The target is bacterial Endonuclease III.

Target sequence: MQFIGGILVRRSEKVLKIKEIFDIEYYDAKCSLDFDTPHQLLVAVQLSAQCTDKRVNIVTKDLFRKYTSVYDFANADIEELKEDIRPCGFYKNKAKNIIASSKDIVEKFNGELPQTMEEMLSLAGVGRKTANLVLGDLFGVPGLVIDTHAIRLTNRFGLTKYKDPYRIEMDLNKIVPDDYKMRFCHQLVYHGRRYCMARNPNCEECPAKALCKYYETKRKD

Starting binder: SGFFGENDEEIIPLFEELLELMDDDPETYRRLREAFRIFRALQNGEYDGDEDEAEAFISSVLSYYQ

Folding the sequences together gives this model.
């Protein structure tokens, strides 16, 4: 429980108050990666690690014309794939992981992207963030994607005390409604870019400042 | 260089934020600081170890938070 404007509020109630604001401000928050098939989304998410969605989309426009199925990626020449994805950075590790995860899908899941967390995590180079994003956006599986925006904002709001992404995910799973989890995480990215930046956050213009532990502490009399 | 050149503007601020966020967890902070040191050494052409292993280490550290 936390005080907001002198009233004791549960963390779950604070989430719902934030949702009222975020659904107005960021009604259009979503994953901006381009894809036609479920496997293409997985590849795009793997490429997006430490890379902008805009750059990934430029690369995948040609990439997905060249590699048209999970089987094409599974049988790709690694040196050729490295060159095809080079602009996304970390391309040696990304190429290795894309080929390995594609082989796993072909060999273990009959060429179809698996639909559970346990199965997704069994794929080479696929961690919880990638799995939650893919399962949530493709199959509507409730999940929280904890990136640096999520870490920063949920701590600043006072929704969690943890800094570790897994602990934050487990902690927030208790208080964020299932049908809001994915939208909330996309909205945190938008809010983190527009108002709640790592350095010099624009707290004075922030539409959620009345709900923010960080702002209340910073402005105390 | 092409190794990190197109993404340097995004990677350096990411390391700097993570180091600030994790300053109260000595093990995580030390791991992040080592990854950042190696990243800078690779960027400057000063890394004297296996570059493929270094890239894999940096990627694994950052991907946990990205």
């Amino acid at each position: 429980m936390q005080f907001i404007g002198g009233i004791l509020v549960r963390r779950s109630e604070k989430v719902l108050k934030i949702k009222e604001i975020f659904d107005i401000e960021y009604y259009d928050a979503k994953c901006s990666l381009d894809f036609d098939t479920p496997h293409q989304l997985l590849v795009a998410v793997q490429l997006s690690a430490q890379c902008t969605d805009k750059r990934v989309n430029i690369v995948t426009k040609d990439l997905f014309r060249k590699y048209t199925s999970v089987y094409d990626f599974a049988n790709a020449d690694i040196e050729e794939l490295k060159e095809d994805i080079r602009p996304c950075g970390f391309y040696k590790n990304k190429a290795k992981n894309i080929i390995a995860s594609s082989k796993d899908i072909v060999e273990k899941f009959n060429g179809e992207l698996p639909q559970t967390m346990e199965e997704m995590l069994s794929l080479a180079g696929v961690g919880r963030k990638t799995a939650n994003l893919v399962l949530g956006d493709l199959f509507g599986v409730p999940g929280l994607v904890i990136d640096t925006h999520a870490i920063r904002l949920t701590n600043r709001f006072g929704l969690t005390k943890y800094k570790d992404p897994y602990r934050i995910e487990m902690d927030l799973n208790k208080i964020v409604p299932d049908d809001y989890k994915m939208r909330f995480c996309h909205q945190l990215v938008y809010h983190g870019r527009r108002y709640c930046m790592a350095r010099n956050p624009n707290c004075e213009e922030c539409p959620a400042k009345a709900l923010c532990k960080y702002y209340e502490t910073k402005r105390k009399d | 260089s092409g190794f990190f050149g197109e993404n340097d503007e995004e990677i350096i601020p990411l390391f700097e934020e993570l180091l600030e966020l994790m300053d109260d967890d000595p093990e995580t902070y030390r791991r992040l600081r080592e990854a950042f040191r190696i990243f800078r050494a690779l960027q400057n052409g000063e890394y004297d170890g296996d570059e493929d292993e270094a890239e894999a280490f940096i990627s694994s550290v950052l991907s946990y938070y990205q």

All structures and binding effects described here are computed predictions, and none has been measured.

Round 1: What does L21D + S63T do to the binder?

Result: It is predicted to weaken binding. In helix 1, D21 trades leucine's packing against target I151 for a salt bridge to target R152, while T63 in helix 3 gains a hydrogen bond to target Q50. These polar gains may not repay the lost hydrophobic contact. The starting design remains the current lead.

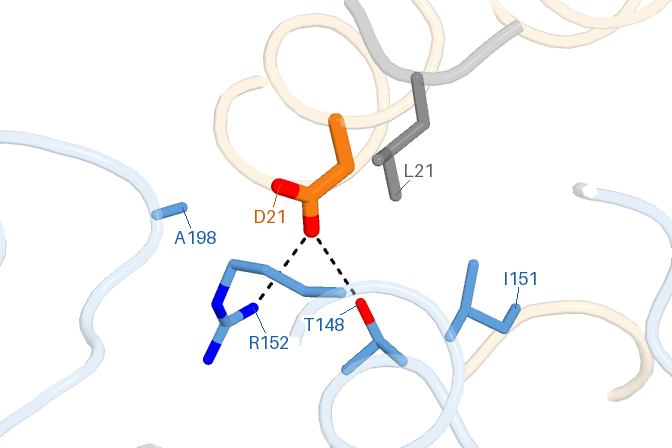
L21D near target T148, I151 and R152, with the old side chain gray, the new one orange and target residues blue. Here and below, any dashes link polar atoms that lie close in one sampled model; the text goes by what most predictions agree on, which may be fewer bonds.

Round 2: How does E6Q + E16Y fare?

Result: The pair is inferior by the score. Binder loop position 6 only grazes target R55 either way. In helix 1, tyrosine gives up E16's salt bridge to target R199 and finds no steady partner, a plausible source of the setback.

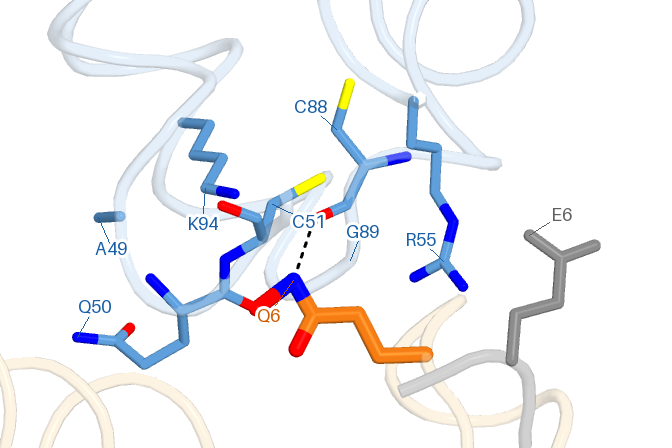
E6Q with target Q50, C51, R55 and C88.

Round 3: What about S59F + Q66N?

Result: These edits are predicted to boost binding and join the current lead. In helix 3, S59 touched target F90 and hydrogen-bonded to N93; the much larger phenylalanine lies against target A49, F90, N93 and K94, apparently filling space that serine left empty. At the binder's tail, residue 66 shifts its packing from target Q50 to T148, and its backbone bond from target K129 to Q50. Either edit could contribute.

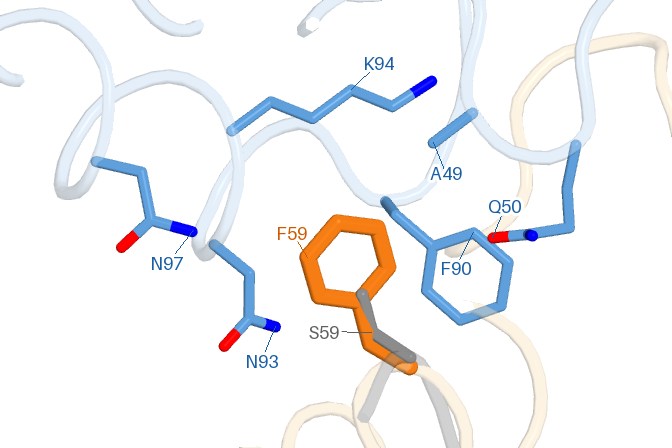
S59F among target A49, F90, N93 and K94.

Round 4: Does F3L + A56M change anything?

Result: It is predicted to be tolerated, with no real gain, so the current lead stands. Binder L3 keeps the backbone hydrogen bond to target F90 and the contact with K92, adding Y91. In helix 3, methionine merely brushes the target, as alanine did.

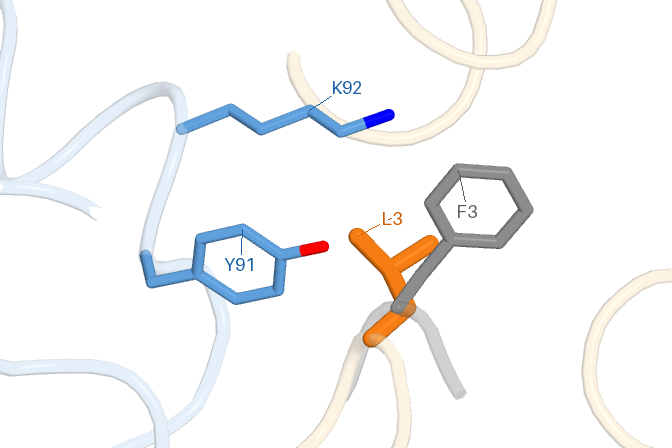
F3L beside target Y91 and K92.

Round 5: What happens with L18Q + F59M?

Result: Predicted binding diminishes sharply. Binder M59 still meets target F90 and N93 but loses A49 and K94, suggesting that a flexible chain cannot replace the broad ring. In helix 1, Q18 swaps nonpolar contact with target T148 for a hydrogen bond, which may also be costly.

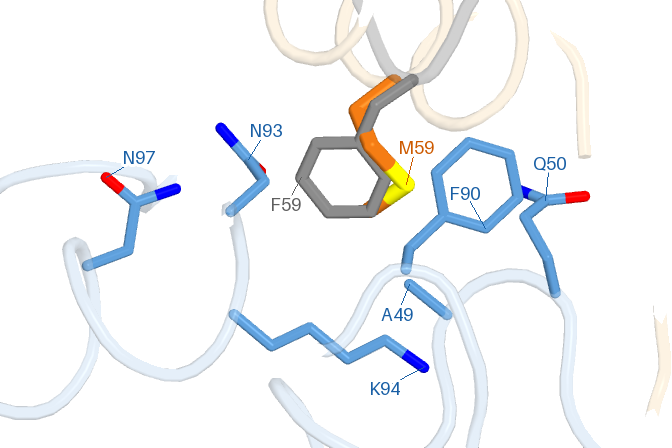
F59M among target A49, F90, N93 and K94.

Round 6: Where does L21F + N66D land?

Result: It is about level by the score and is not kept. Binder F21 preserves leucine's contact with target I151 and also rests against N155 and K163, so a larger hydrophobic group seems to fit. Binder D66 hydrogen-bonds to target Q50 but no longer leans on T148.

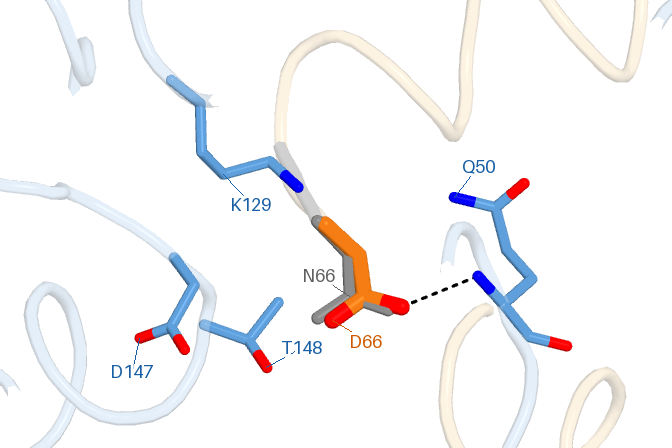
N66D near target Q50, K129 and T148.

Round 7: What comes of F3R + I58V?

Result: The pair is superior by the score and is carried forward. Binder R3 retains the backbone bond to target F90, though it brings a positive charge near target K92. In helix 3, the smaller V58 touches target F90 just as isoleucine did. These contacts do not explain the gain.

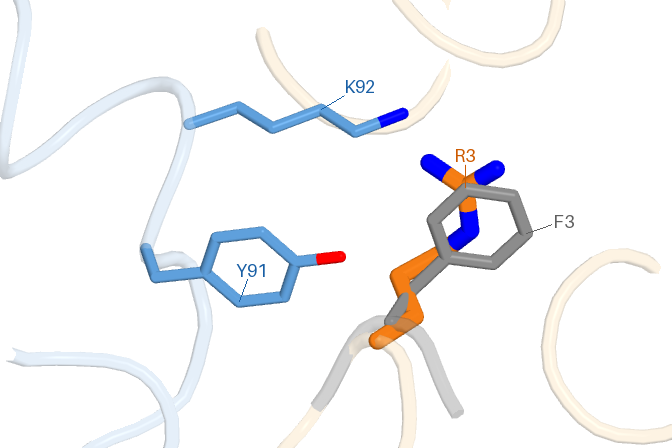
F3R beside target Y91 and K92.

Round 8: How does A54G + S63N compare?

Result: Predicted binding is essentially unchanged, and the current lead stays. Binder position 54 has no steady target contact in either form. Where serine only skimmed the surface, N63 hydrogen-bonds to target Q50 and, through its backbone, K129. Such bonds may simply replace bonds to water.

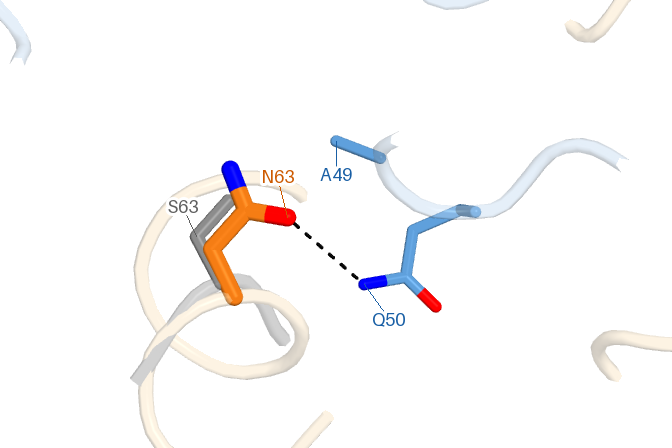
S63N next to target A49 and Q50.

Round 9: What is the effect of R3K + L14A?

Result: It is predicted to be damaging. Binder K3 remains near the like-charged target K92 and loses the backbone bond to F90. Trimming L14 to alanine removes a helix 1 contact with target T148, probably because a methyl group cannot reach it.

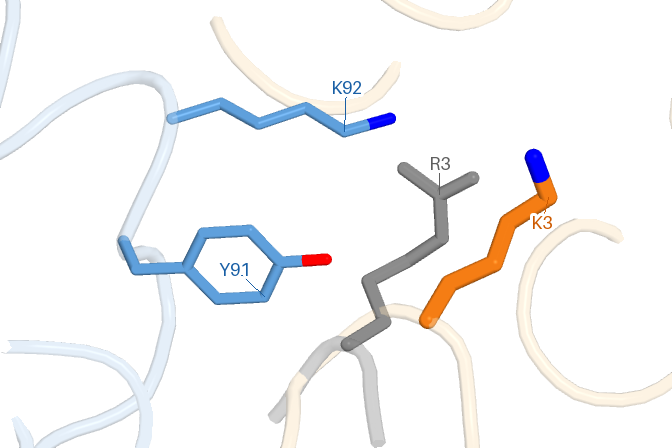
R3K beside target Y91 and K92.

Round 10: Does S1K + E20Q matter?

Result: The pair is predicted to be neutral and is set aside. The binder's first residue stops nestling against target R86 but keeps its backbone bond there, which needs no particular side chain. Binder E20 had only a glancing contact with target R199, so glutamine seems to have little to lose.

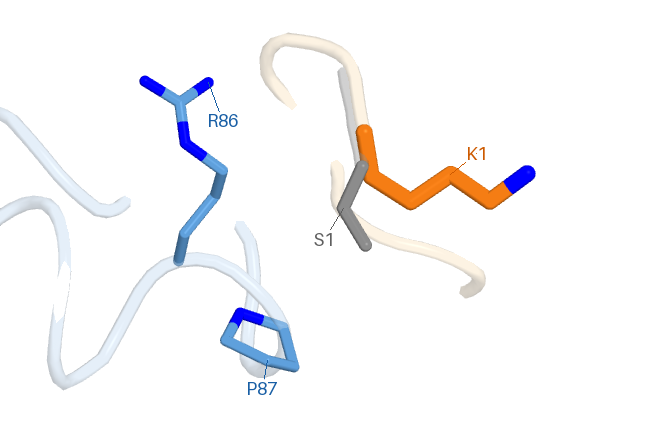
S1K near target R86 and P87.

Round 11: How about E10I + L18P?

Result: This design is far inferior by the score. In helix 1, I10 exchanges a salt bridge to target R55 for packing against Q50, C51 and T52. Binder P18 still touches target T148, but proline lacks the amide hydrogen a helix relies on. Distortion is a reasonable guess, especially as nearby binder L21 loses its backbone bond to target K163.

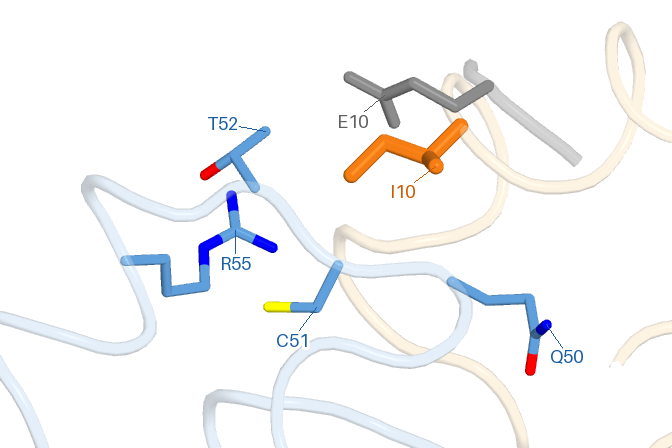
E10I with target Q50, C51, T52 and R55.

Round 12: What does E16F + E55M bring?

Result: It is predicted to diminish binding. Binder E16 hardly reaches target R199 in the current lead, and F16 makes no lasting contact. In helix 3, M55 sits against target F90 as glutamate did. These local changes explain little, although binder R3 and N7 also lose contacts with target F90 and C51, respectively.

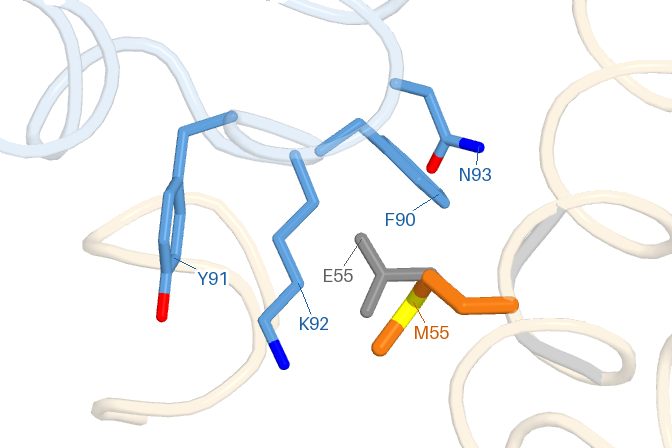
E55M near target F90, Y91 and K92.

Round 13: And D24M + F59D?

Result: The edits are predicted to be severely damaging. The binder can no longer be placed reliably on the target, so its new contacts are unknown. Binder D24 was only at the fringe of target K163, which makes the likelier cause a short, charged aspartate replacing the ring beside target F90.

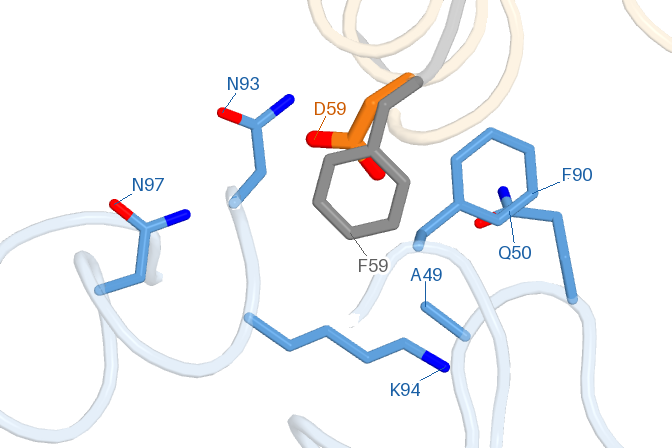
F59D with target A49, F90, N93 and K94.

Round 14: How does E6R + F59N turn out?

Result: Binding is predicted to weaken. Binder N59 hydrogen-bonds to target Q50 and N93 and still touches F90, but gives up A49 and K94. Polar bonds appear to be an incomplete substitute for the ring. Meanwhile, binder position 6 loses its backbone bond to target R55 and now shares that residue's charge.

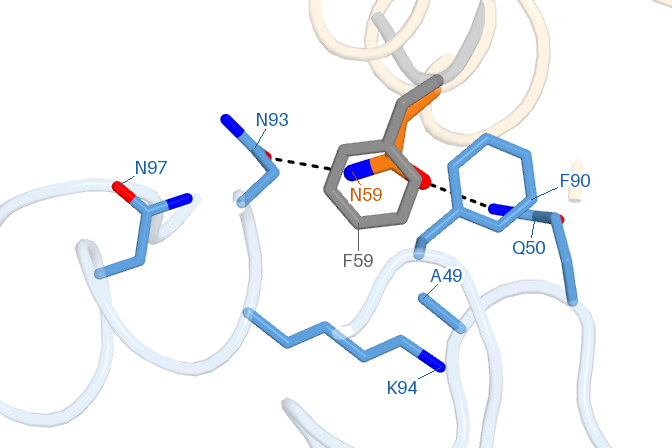
F59N among target Q50, F90, N93 and K94.

Round 15: What follows from E17W + Y65E?

Result: It is predicted to weaken binding greatly. In helix 1, tryptophan spreads over target T148, I151, R152 and A198 but forfeits E17's salt bridge to R152. Binder Y65 had a backbone bond to target T148 and rested on P165; E65 instead engages target G127, K129 and T130. Binder Y64 also loses target D164, suggesting that the end of helix 3 has been dislodged.

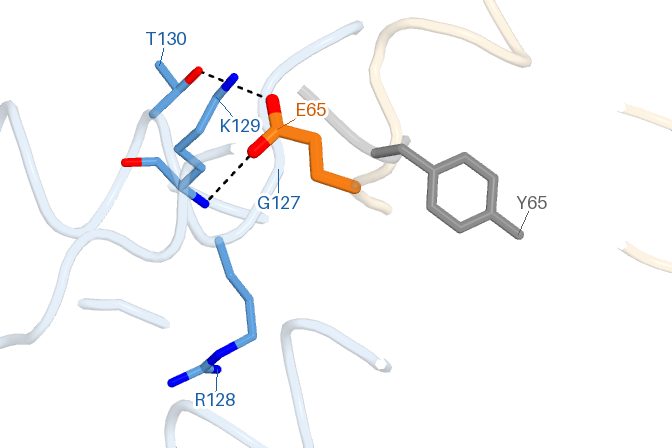
Y65E near target G127, K129 and T130, with the old binder overlaid on the new pose.

Round 16: Where does E17F + F59T leave the design?

Result: By the score, it is far inferior. Binder F17 touches target R152 but cannot pair with its charge, and the small T59 scarcely reaches target F90 and N93. Losing both the salt bridge and the ring's packing probably accounts for the drop.

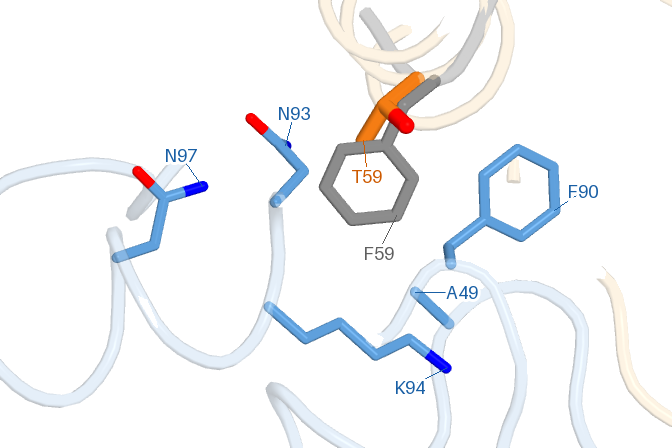
F59T among target A49, F90, N93 and K94.

Round 17: What does F4D + E10M do?

Result: It is predicted to be tolerated, without displacing the current lead. Binder loop position 4 leaves target F90 and just grazes R86. Binder M10 trades the salt bridge to target R55 for packing against Q50 and C51, while binder E6 takes over that bridge, perhaps compensating. This tolerance at position 10 hints that proline was the larger problem in round 11.

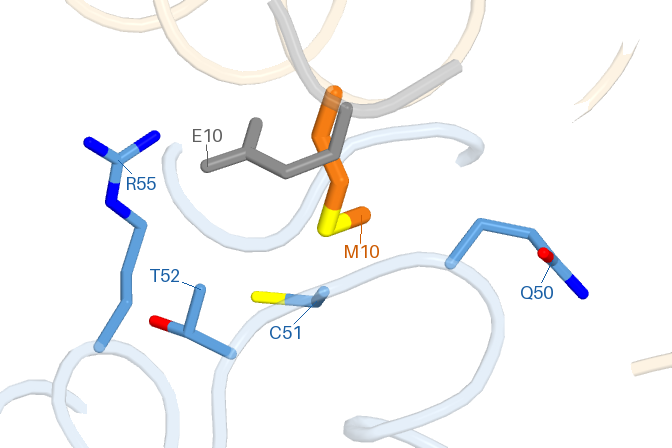
E10M with target Q50, C51, T52 and R55.

The best design comes from round 7 and carries F3R + I58V + S59F + Q66N. It is far superior to the start by the score, with a confidently predicted interface.

Final binder: SGRFGENDEEIIPLFEELLELMDDDPETYRRLREAFRIFRALQNGEYDGDEDEAEAFVFSVLSYYN

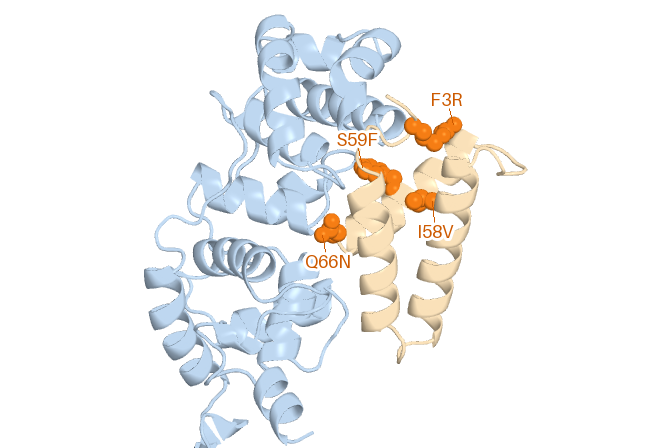
The final complex, with the target pale blue, the binder pale orange and side chains that differ from the start as orange spheres.

So what does this target want? Because edits came in pairs, individual preferences are inferences. The predictions most consistently favor phenylalanine at binder position 59, against target A49, F90, N93 and K94, with binder I11, V58 and L62 also gathered around F90. Along helix 1, they favor leucines at 14 and 18 against target T148, a hydrophobic residue at 21 against target I151, and glutamate at 17 to pair with target R152. At the tail, they favor keeping binder Y64 and Y65 on target P165. Binder R3, V58 and N66 belong to advantageous pairs, though their separate contributions are unknown.

Binder positions 1, 4, 20, 54 and 56 look forgiving. The predictions argue against small, polar or flexible replacements at 59, proline within helix 1, aromatic rings at 16 or 17, and giving up hydrophobic packing merely to add a polar bond.